The target was a DUF4065 domain-containing protein from Acinetobacter.

Target sequence: MDNKKYIAMDIANYIIWYVNKDQESPLGGLTPLKLQKILYYVAANYLKKHEVLLFDEPFQKWQYGPVVKEVYREFKSANIYHISKPKSLIEESSDAPFGIHKRDFKEGLFLSDKKFVEIADPIIEKLISRKAFDLVEMTHEENAWSRYEPEINSGTQNLTYSMSELKQAKDI

Starting minibinder sequence: SRKYTPEEIADRIIEGAWALEPYKEEYGDKARELVRAYVLELKKKFTKEELKAAVEILRGILGDELADEIIEIVEE

Computed backbone of the complex, before any changes:
């Protein structure tokens, strides 16, 4: 049974929830930088296994590795803060007052998605214990990033990962 | 406050640099000066030896040239 298409913040919210679901024993400290790297490896490895993008928002090639800009905007204030709770999303809706609707995160939708959890859960568990600089280095070692290092370091904007580049991400 | 490991300090350095990345375009060639300013703030909190150990952890990410420049700042 195929999944509904997600947005990037859906997957980010699942990662946040998964890491923090046992409040007495969280899996680790999740920062905005780690969130981006875990998001990248979940999405890339899902694409490699199932030939389907989890979400349409692109990964951009930033100095410290892959970033989904839309997710970055949600958490940009917290360079050292741990993220502990999923965020409710604001969506446009013709049925709502002022044309907007608030959608809360619900883990049950994801937990019933076996194709997703079989890829996502092990990757989250393996990567959350890694230091942020290790995760950055992992992405820098991939040709998809390293081939563009001069452009990235010079400040070139809007360099994106292609589908073929995502498929070359390390297996986790 | 408790003592930090070199790895914890390295993670703080890269998280701080990460937070500044979108402003790199507004500053042009001054991106390294922003990282330098952040390292100088860290010198107020950590010893020279702690910061040097942390920079060595980051050397593969930063490259030898930048790592050596940061160590020079730390030793000032």

All structures and effects on binding below were computed, so they are plausible estimates and not measurements.

## Mutant 1: E7F

Upon the E7F mutation, the complex was predicted to form far less readily. Glu7, in the binder's first helix, had rested against the target's Phe133. Pairing aromatic rings can look attractive, but this mutant had no reliable modelled placement, so its contacts could not explain the loss. The starting design remained the running best.

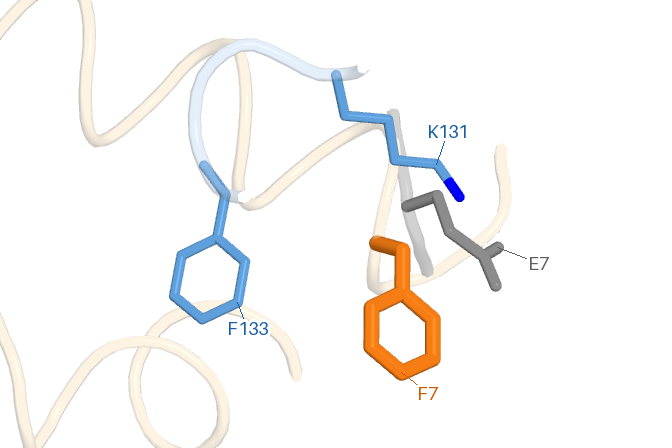
E7F beside target Lys131 and Phe133, with the old side chain gray, the new one orange and target residues blue. Here and below, any dashes link polar atoms that lie close in one sampled model; the discussion ignores those that don't recur across predictions.

## Mutant 2: I61Y

Against the running best, I61Y likely lost on binding by a wide margin. Ile61, in the binder's third helix, had touched target Tyr64, Phe133, Val136 and Glu137. The mutant's position on the target was uncertain, though a long, rigid tyrosine may have been too large for this mostly hydrophobic spot.

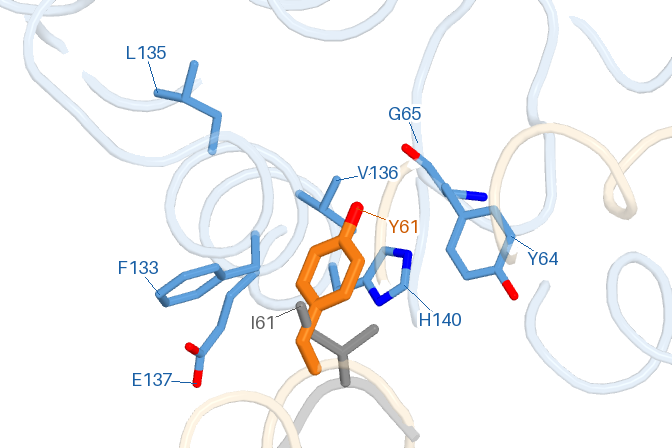
I61Y laid onto the earlier design's pose, near target Tyr64, Phe133, Val136 and Glu137.

## Mutant 3: W18F

The W18F mutant showed a large gain in predicted affinity and became the running best. In the binder's first helix, Trp18 had lain among target Leu33, Gln36, Trp62, Tyr64, Val67 and Tyr72. Phe18 gave up Trp62 and Tyr64 but reached target Pro32, and its backbone hydrogen-bonded to Tyr72.

Elsewhere, binder Glu21 and Leu62 came against target Tyr64, and binder Glu25 met target Gly155. The smaller ring probably let the binder settle more closely while still filling the hydrophobic pocket.

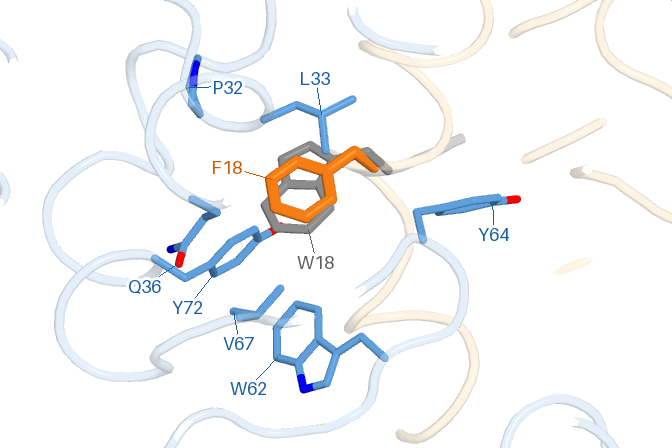
W18F among target Pro32, Leu33, Gln36, Trp62, Tyr64, Val67 and Tyr72.

## Mutant 4: E15L and A17W

The predicted effect of E15L with A17W on binding was strongly negative. In the binder's first helix, Glu15 had hydrogen-bonded to target Thr31 and touched Leu33 and Ile80, while binder Ala17 had met target Tyr64. No dependable arrangement emerged for the mutant. Leucine cannot make that hydrogen bond and tryptophan adds considerable bulk, so either mutation could have been responsible.

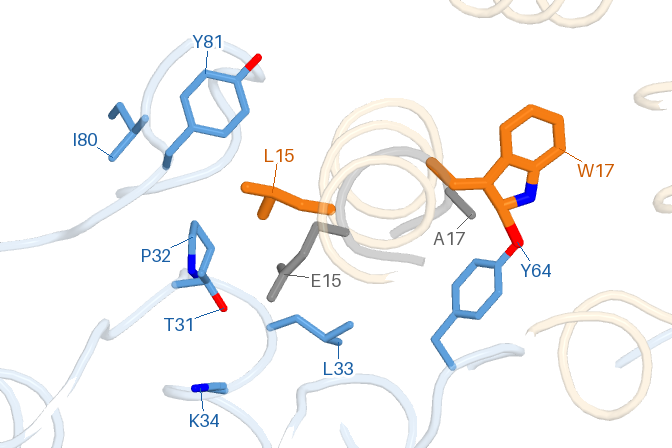
E15L and A17W near target Thr31, Leu33, Tyr64 and Ile80.

## Mutant 5: E15Y

With E15Y, the modelled complex formed far less readily. Tyr15 touched target Pro32, Ile80 and Tyr81 and hydrogen-bonded to the Ile80 backbone, but the glutamate's bond to target Thr31 was gone. Binder Asp11 and Ile14 also lost contacts around target Ala132 and Phe133. New contacts, including those made by binder Arg12 and Phe18, apparently could not repay what had been disturbed.

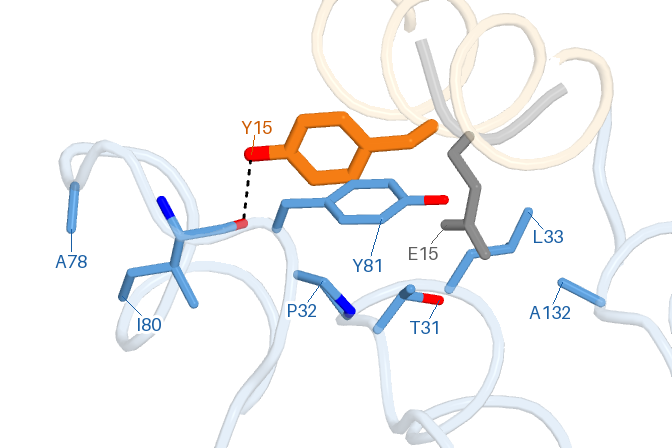
E15Y with target Thr31, Pro32, Leu33, Ile80 and Tyr81.

## Mutant 6: D11E

D11E likely tied with the running best on binding and was not kept. Asp11, in the binder's first helix, had sat against target Lys131, Ala132 and Phe133, hydrogen-bonding to the backbone of Ala132 and Phe133. Glu11 kept those neighbours and the Ala132 bond but lost the bond to Phe133. The longer acid seemed an adequate substitute, perhaps helped by a new bond from binder Glu15 to the target's Leu33 backbone.

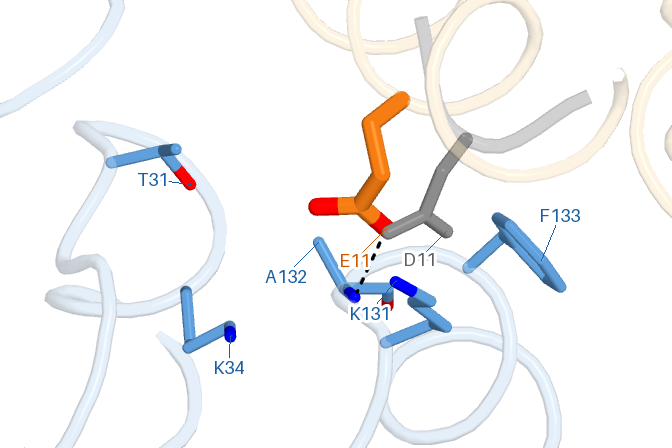
D11E beside target Lys131, Ala132 and Phe133.

## Mutant 7: A10F

The A10F mutant suffered a large loss in predicted affinity. Ala10, in the binder's first helix, had been in contact with target Phe133. Where a methyl group already reaches the target, a phenyl ring may have no room. That remained an inference, because the mutant could not be positioned with confidence.

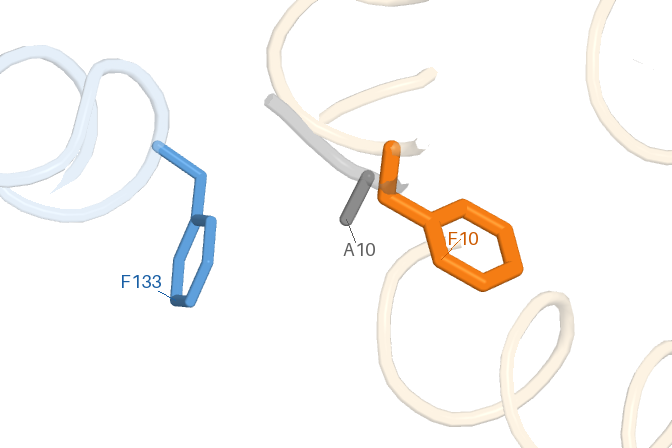
A10F next to target Phe133.

## Mutant 8: A10L and E15M

Together, A10L and E15M had a strongly negative effect on computed binding. Binder Ala10 had touched target Phe133 and binder Glu15 had bonded to target Thr31, but the new residues' contacts were uncertain. Crowding at position 10 and loss of the carboxylate at position 15 both fitted earlier results, and this pair could not separate them.

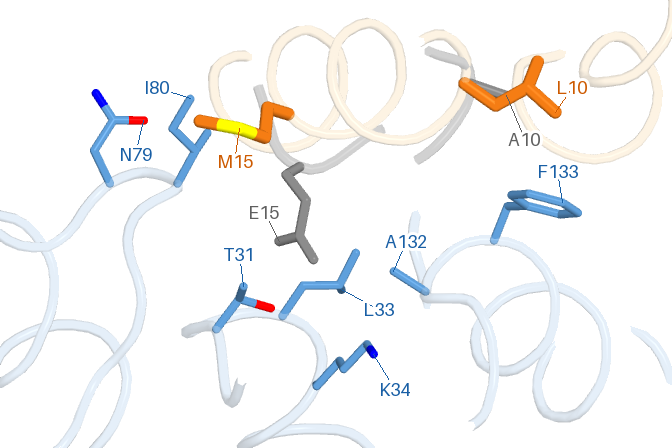
A10L and E15M laid onto the earlier design's pose, near target Thr31, Leu33, Ile80 and Phe133.

## Mutant 9: E21I

Upon E21I, the complex was expected to form about as readily as before, and the running best stood. Glu21, in the binder's first helix, had lain against target Trp62, Gln63 and Tyr64, with a hydrogen bond to the Gln63 backbone. Ile21 retained only the aromatic neighbours. The bond therefore looked dispensable, or else small gains at binder Glu15 and Phe18 offset its loss.

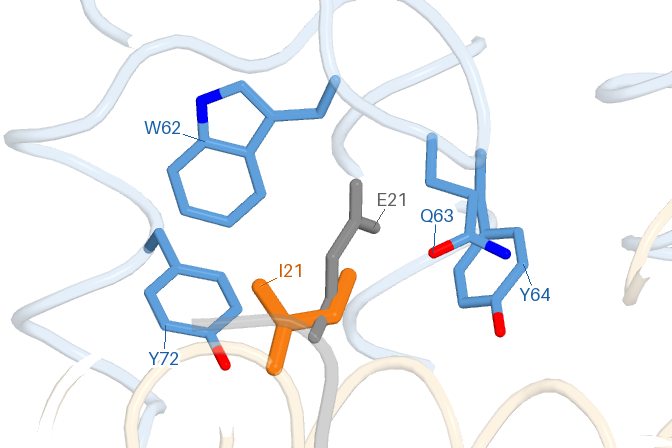
E21I beside target Trp62, Gln63 and Tyr64.

## Mutant 10: E15R

Against the running best, E15R likely lost heavily on binding. It replaced the binder's acid beside target Thr31, Leu33 and Ile80 with a longer, positively charged side chain, and no trustworthy bound structure resulted. Arginine donates hydrogen bonds where glutamate accepts them, so it was probably a poor match for this site.

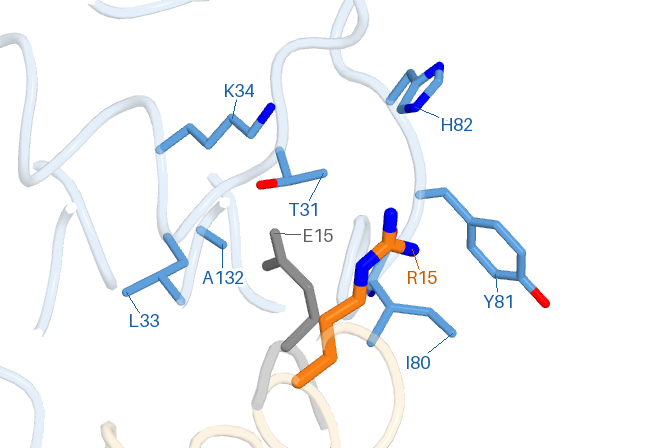
E15R laid onto the earlier design's pose, near target Thr31, Leu33, Lys34 and Ile80.

## Mutant 11: I57V

The I57V mutant came out level in predicted affinity and was not carried forward. Ile57, in the binder's third helix, had leaned on target Phe133, and Val57 did the same. Both side chains are branched and hydrophobic, and the extra carbon of isoleucine appeared to add little.

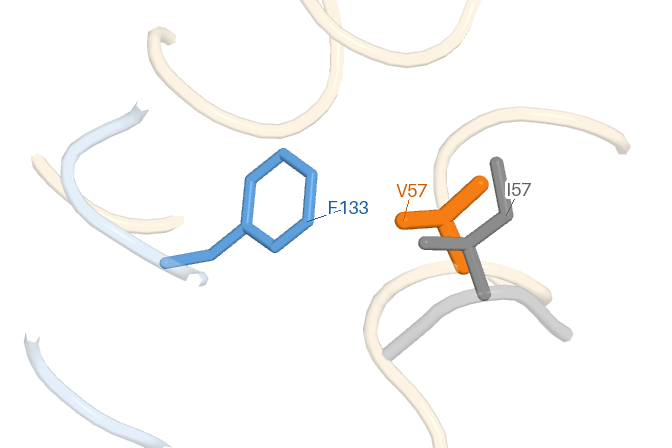
I57V next to target Phe133.

## Mutant 12: E21S

The modelled effect of E21S on binding was about neutral, so Glu21 stayed. Ser21 only grazed target Trp62 and Tyr64 and made no bond to the Gln63 backbone. Other contacts shifted, with binder Ile14 reaching target Val136 and binder Glu25 leaving target Gly155. Since both isoleucine and serine were tolerated, position 21 seemed to carry little of the interface.

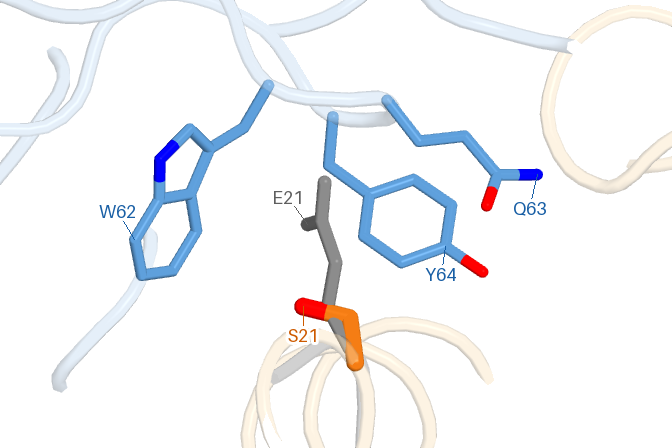
E21S beside target Trp62, Gln63 and Tyr64.

## Mutant 13: E8D and R12I

With E8D and R12I, the complex was predicted to form more readily, and this mutant became the running best. Both positions lay in the binder's first helix. Glu8 had only brushed target Lys131, whereas Asp8 formed a salt bridge with it. Arg12 had lacked a steady partner, and Ile12 lightly touched target Ile80.

Binder Glu15 also bonded to the target's Leu33 backbone, and binder Phe18 reached target Trp62, although both contacts had appeared in neutral mutants too. The salt bridge was a plausible cause of the gain, but neither mutation was tested alone.

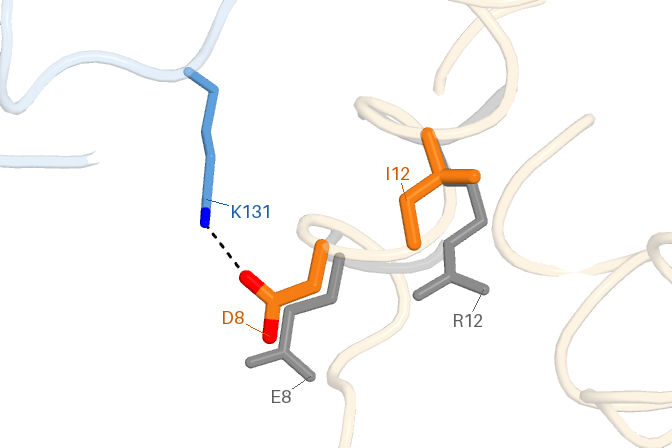
E8D and R12I with target Lys131.

## Mutant 14: I14S

I14S likely lost to the new running best on binding. Ile14, in the binder's first helix, had nestled among target Leu33, Tyr64, Phe133 and Val136. Ser14 made only glancing contact with target Leu33, Ala132 and Phe133, and binder Asp11 lost its bond to the Phe133 backbone. A small polar residue probably left this hydrophobic patch underfilled, despite new contacts made by binder Ile61.

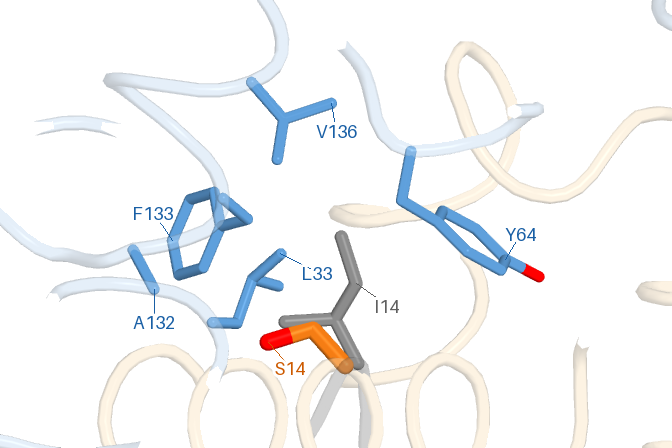
I14S among target Leu33, Tyr64, Ala132, Phe133 and Val136.

## Mutant 15: D11Q

The D11Q mutant showed a loss in predicted affinity. Gln11 still touched target Ala132 and bonded to its backbone, but it lacked the aspartate's contacts with target Lys131 and Phe133. Binder Ile14 also came away from Phe133. Similarly sized glutamate had been tolerated in an earlier design, which pointed to charge: a carboxylate suits both a nearby lysine and the exposed backbone amides at the start of a helix.

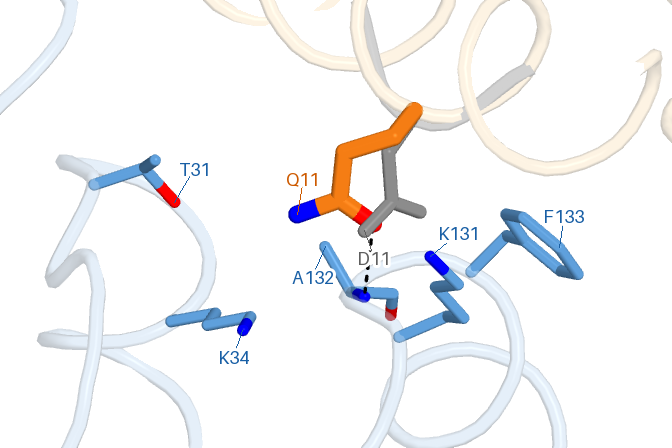
D11Q beside target Lys131, Ala132 and Phe133.

## Mutant 16: F18W

The effect of F18W, which restored the starting residue, was strongly negative for predicted binding. Trp18 kept most of the phenylalanine's neighbours but lost target Trp62. The backbones of binder residues 18 and 19 no longer hydrogen-bonded to target Tyr72, and binder Glu15 lost its bond to the target's Leu33 backbone. This mirrored W18F and again suggested that the larger ring kept the helix from seating closely.

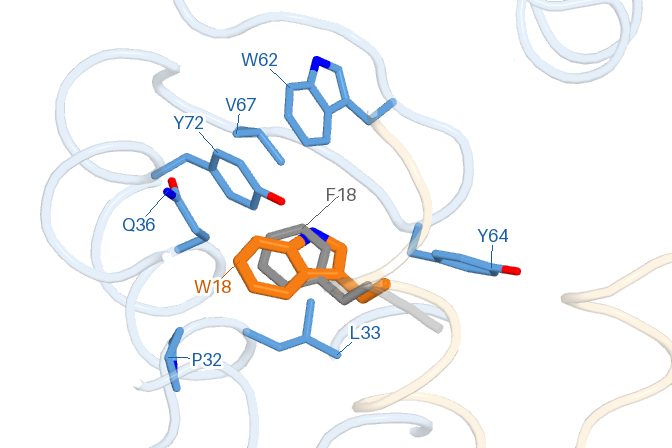
F18W among target Pro32, Leu33, Gln36, Trp62, Tyr64, Val67 and Tyr72.

## Mutant 17: E15H and E21G

Upon E15H and E21G, the computed complex formed far less readily. His15 touched target Pro32 and Tyr81, without the glutamate's bonds to target Thr31 and Leu33. Gly21 kept no lasting contact with target Trp62, Gln63 or Tyr64. Earlier mutants made position 15 the likelier cause, but glycine can destabilize a helix and may have contributed.

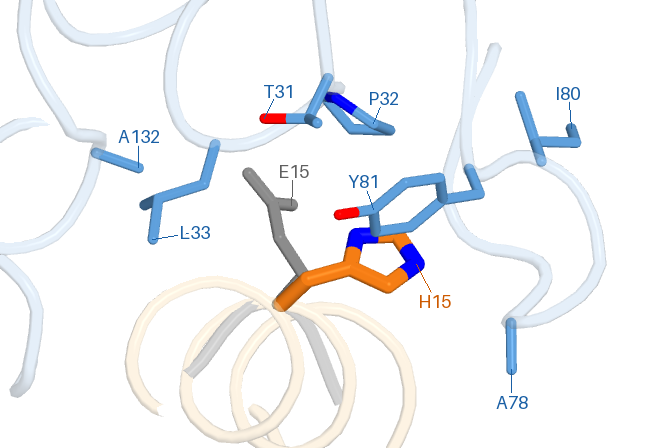
E15H with target Thr31, Pro32, Leu33 and Tyr81.

## Mutant 18: A17L

Against the running best, A17L likely won on binding, and it was kept. Binder Ala17 had touched target Tyr64 and Leu17 had the same partner, so the contacts alone did not explain the gain. Leucine may have covered more of the aromatic ring. Whether tryptophan was too large here remained open, since A17W had been tried only alongside E15L.

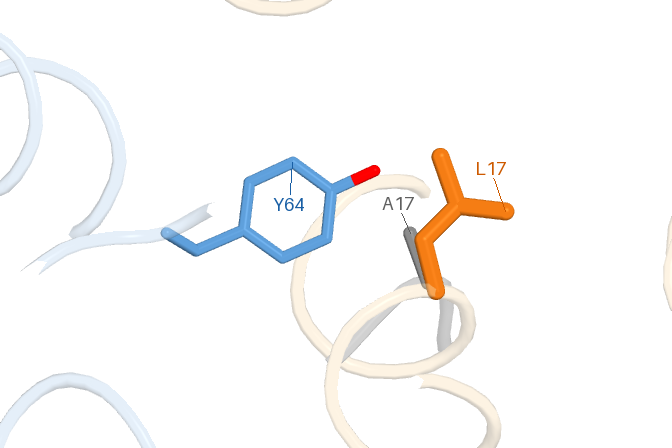
A17L next to target Tyr64.

## The overall best and what the predictions favored

The best design carried E8D, R12I, A17L and W18F. Its predicted binding was far better than that of the start, and its interface was modelled with confidence.

Final sequence: SRKYTPEDIADIIIEGLFALEPYKEEYGDKARELVRAYVLELKKKFTKEELKAAVEILRGILGDELADEIIEIVEE

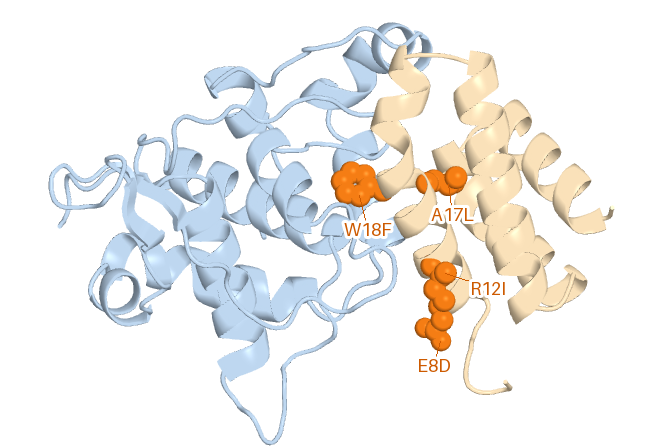
The whole final complex, with the target pale blue, the binder pale orange and the side chains that differ from the start as orange spheres.

The predictions favored a binder whose first helix carried most of the interface, with hydrophobic side chains of the appropriate size. These were phenylalanine at position 18 in the pocket lined by target Leu33, Val67 and Tyr72, isoleucine at 14 between target Leu33 and Phe133, and leucine at 17 against target Tyr64. The third helix added support through binder Ile61, with either isoleucine or valine at 57.

Around this core, the predictions favored acids: glutamate at binder position 15 for target Thr31 and the Leu33 backbone, and aspartate or glutamate at 11 for the backbone around target Ala132. Binder Asp8, paired with target Lys131, was favored in combination with binder Ile12. Position 21 accepted glutamate, isoleucine or serine.

The predictions argued against tryptophan at 18, phenylalanine at 7 or 10, tyrosine at 61, serine at 14 and glutamine at 11. They also favored leaving binder Glu15 in place, since every mutant that replaced it, alone or in a pair, was predicted to bind far worse.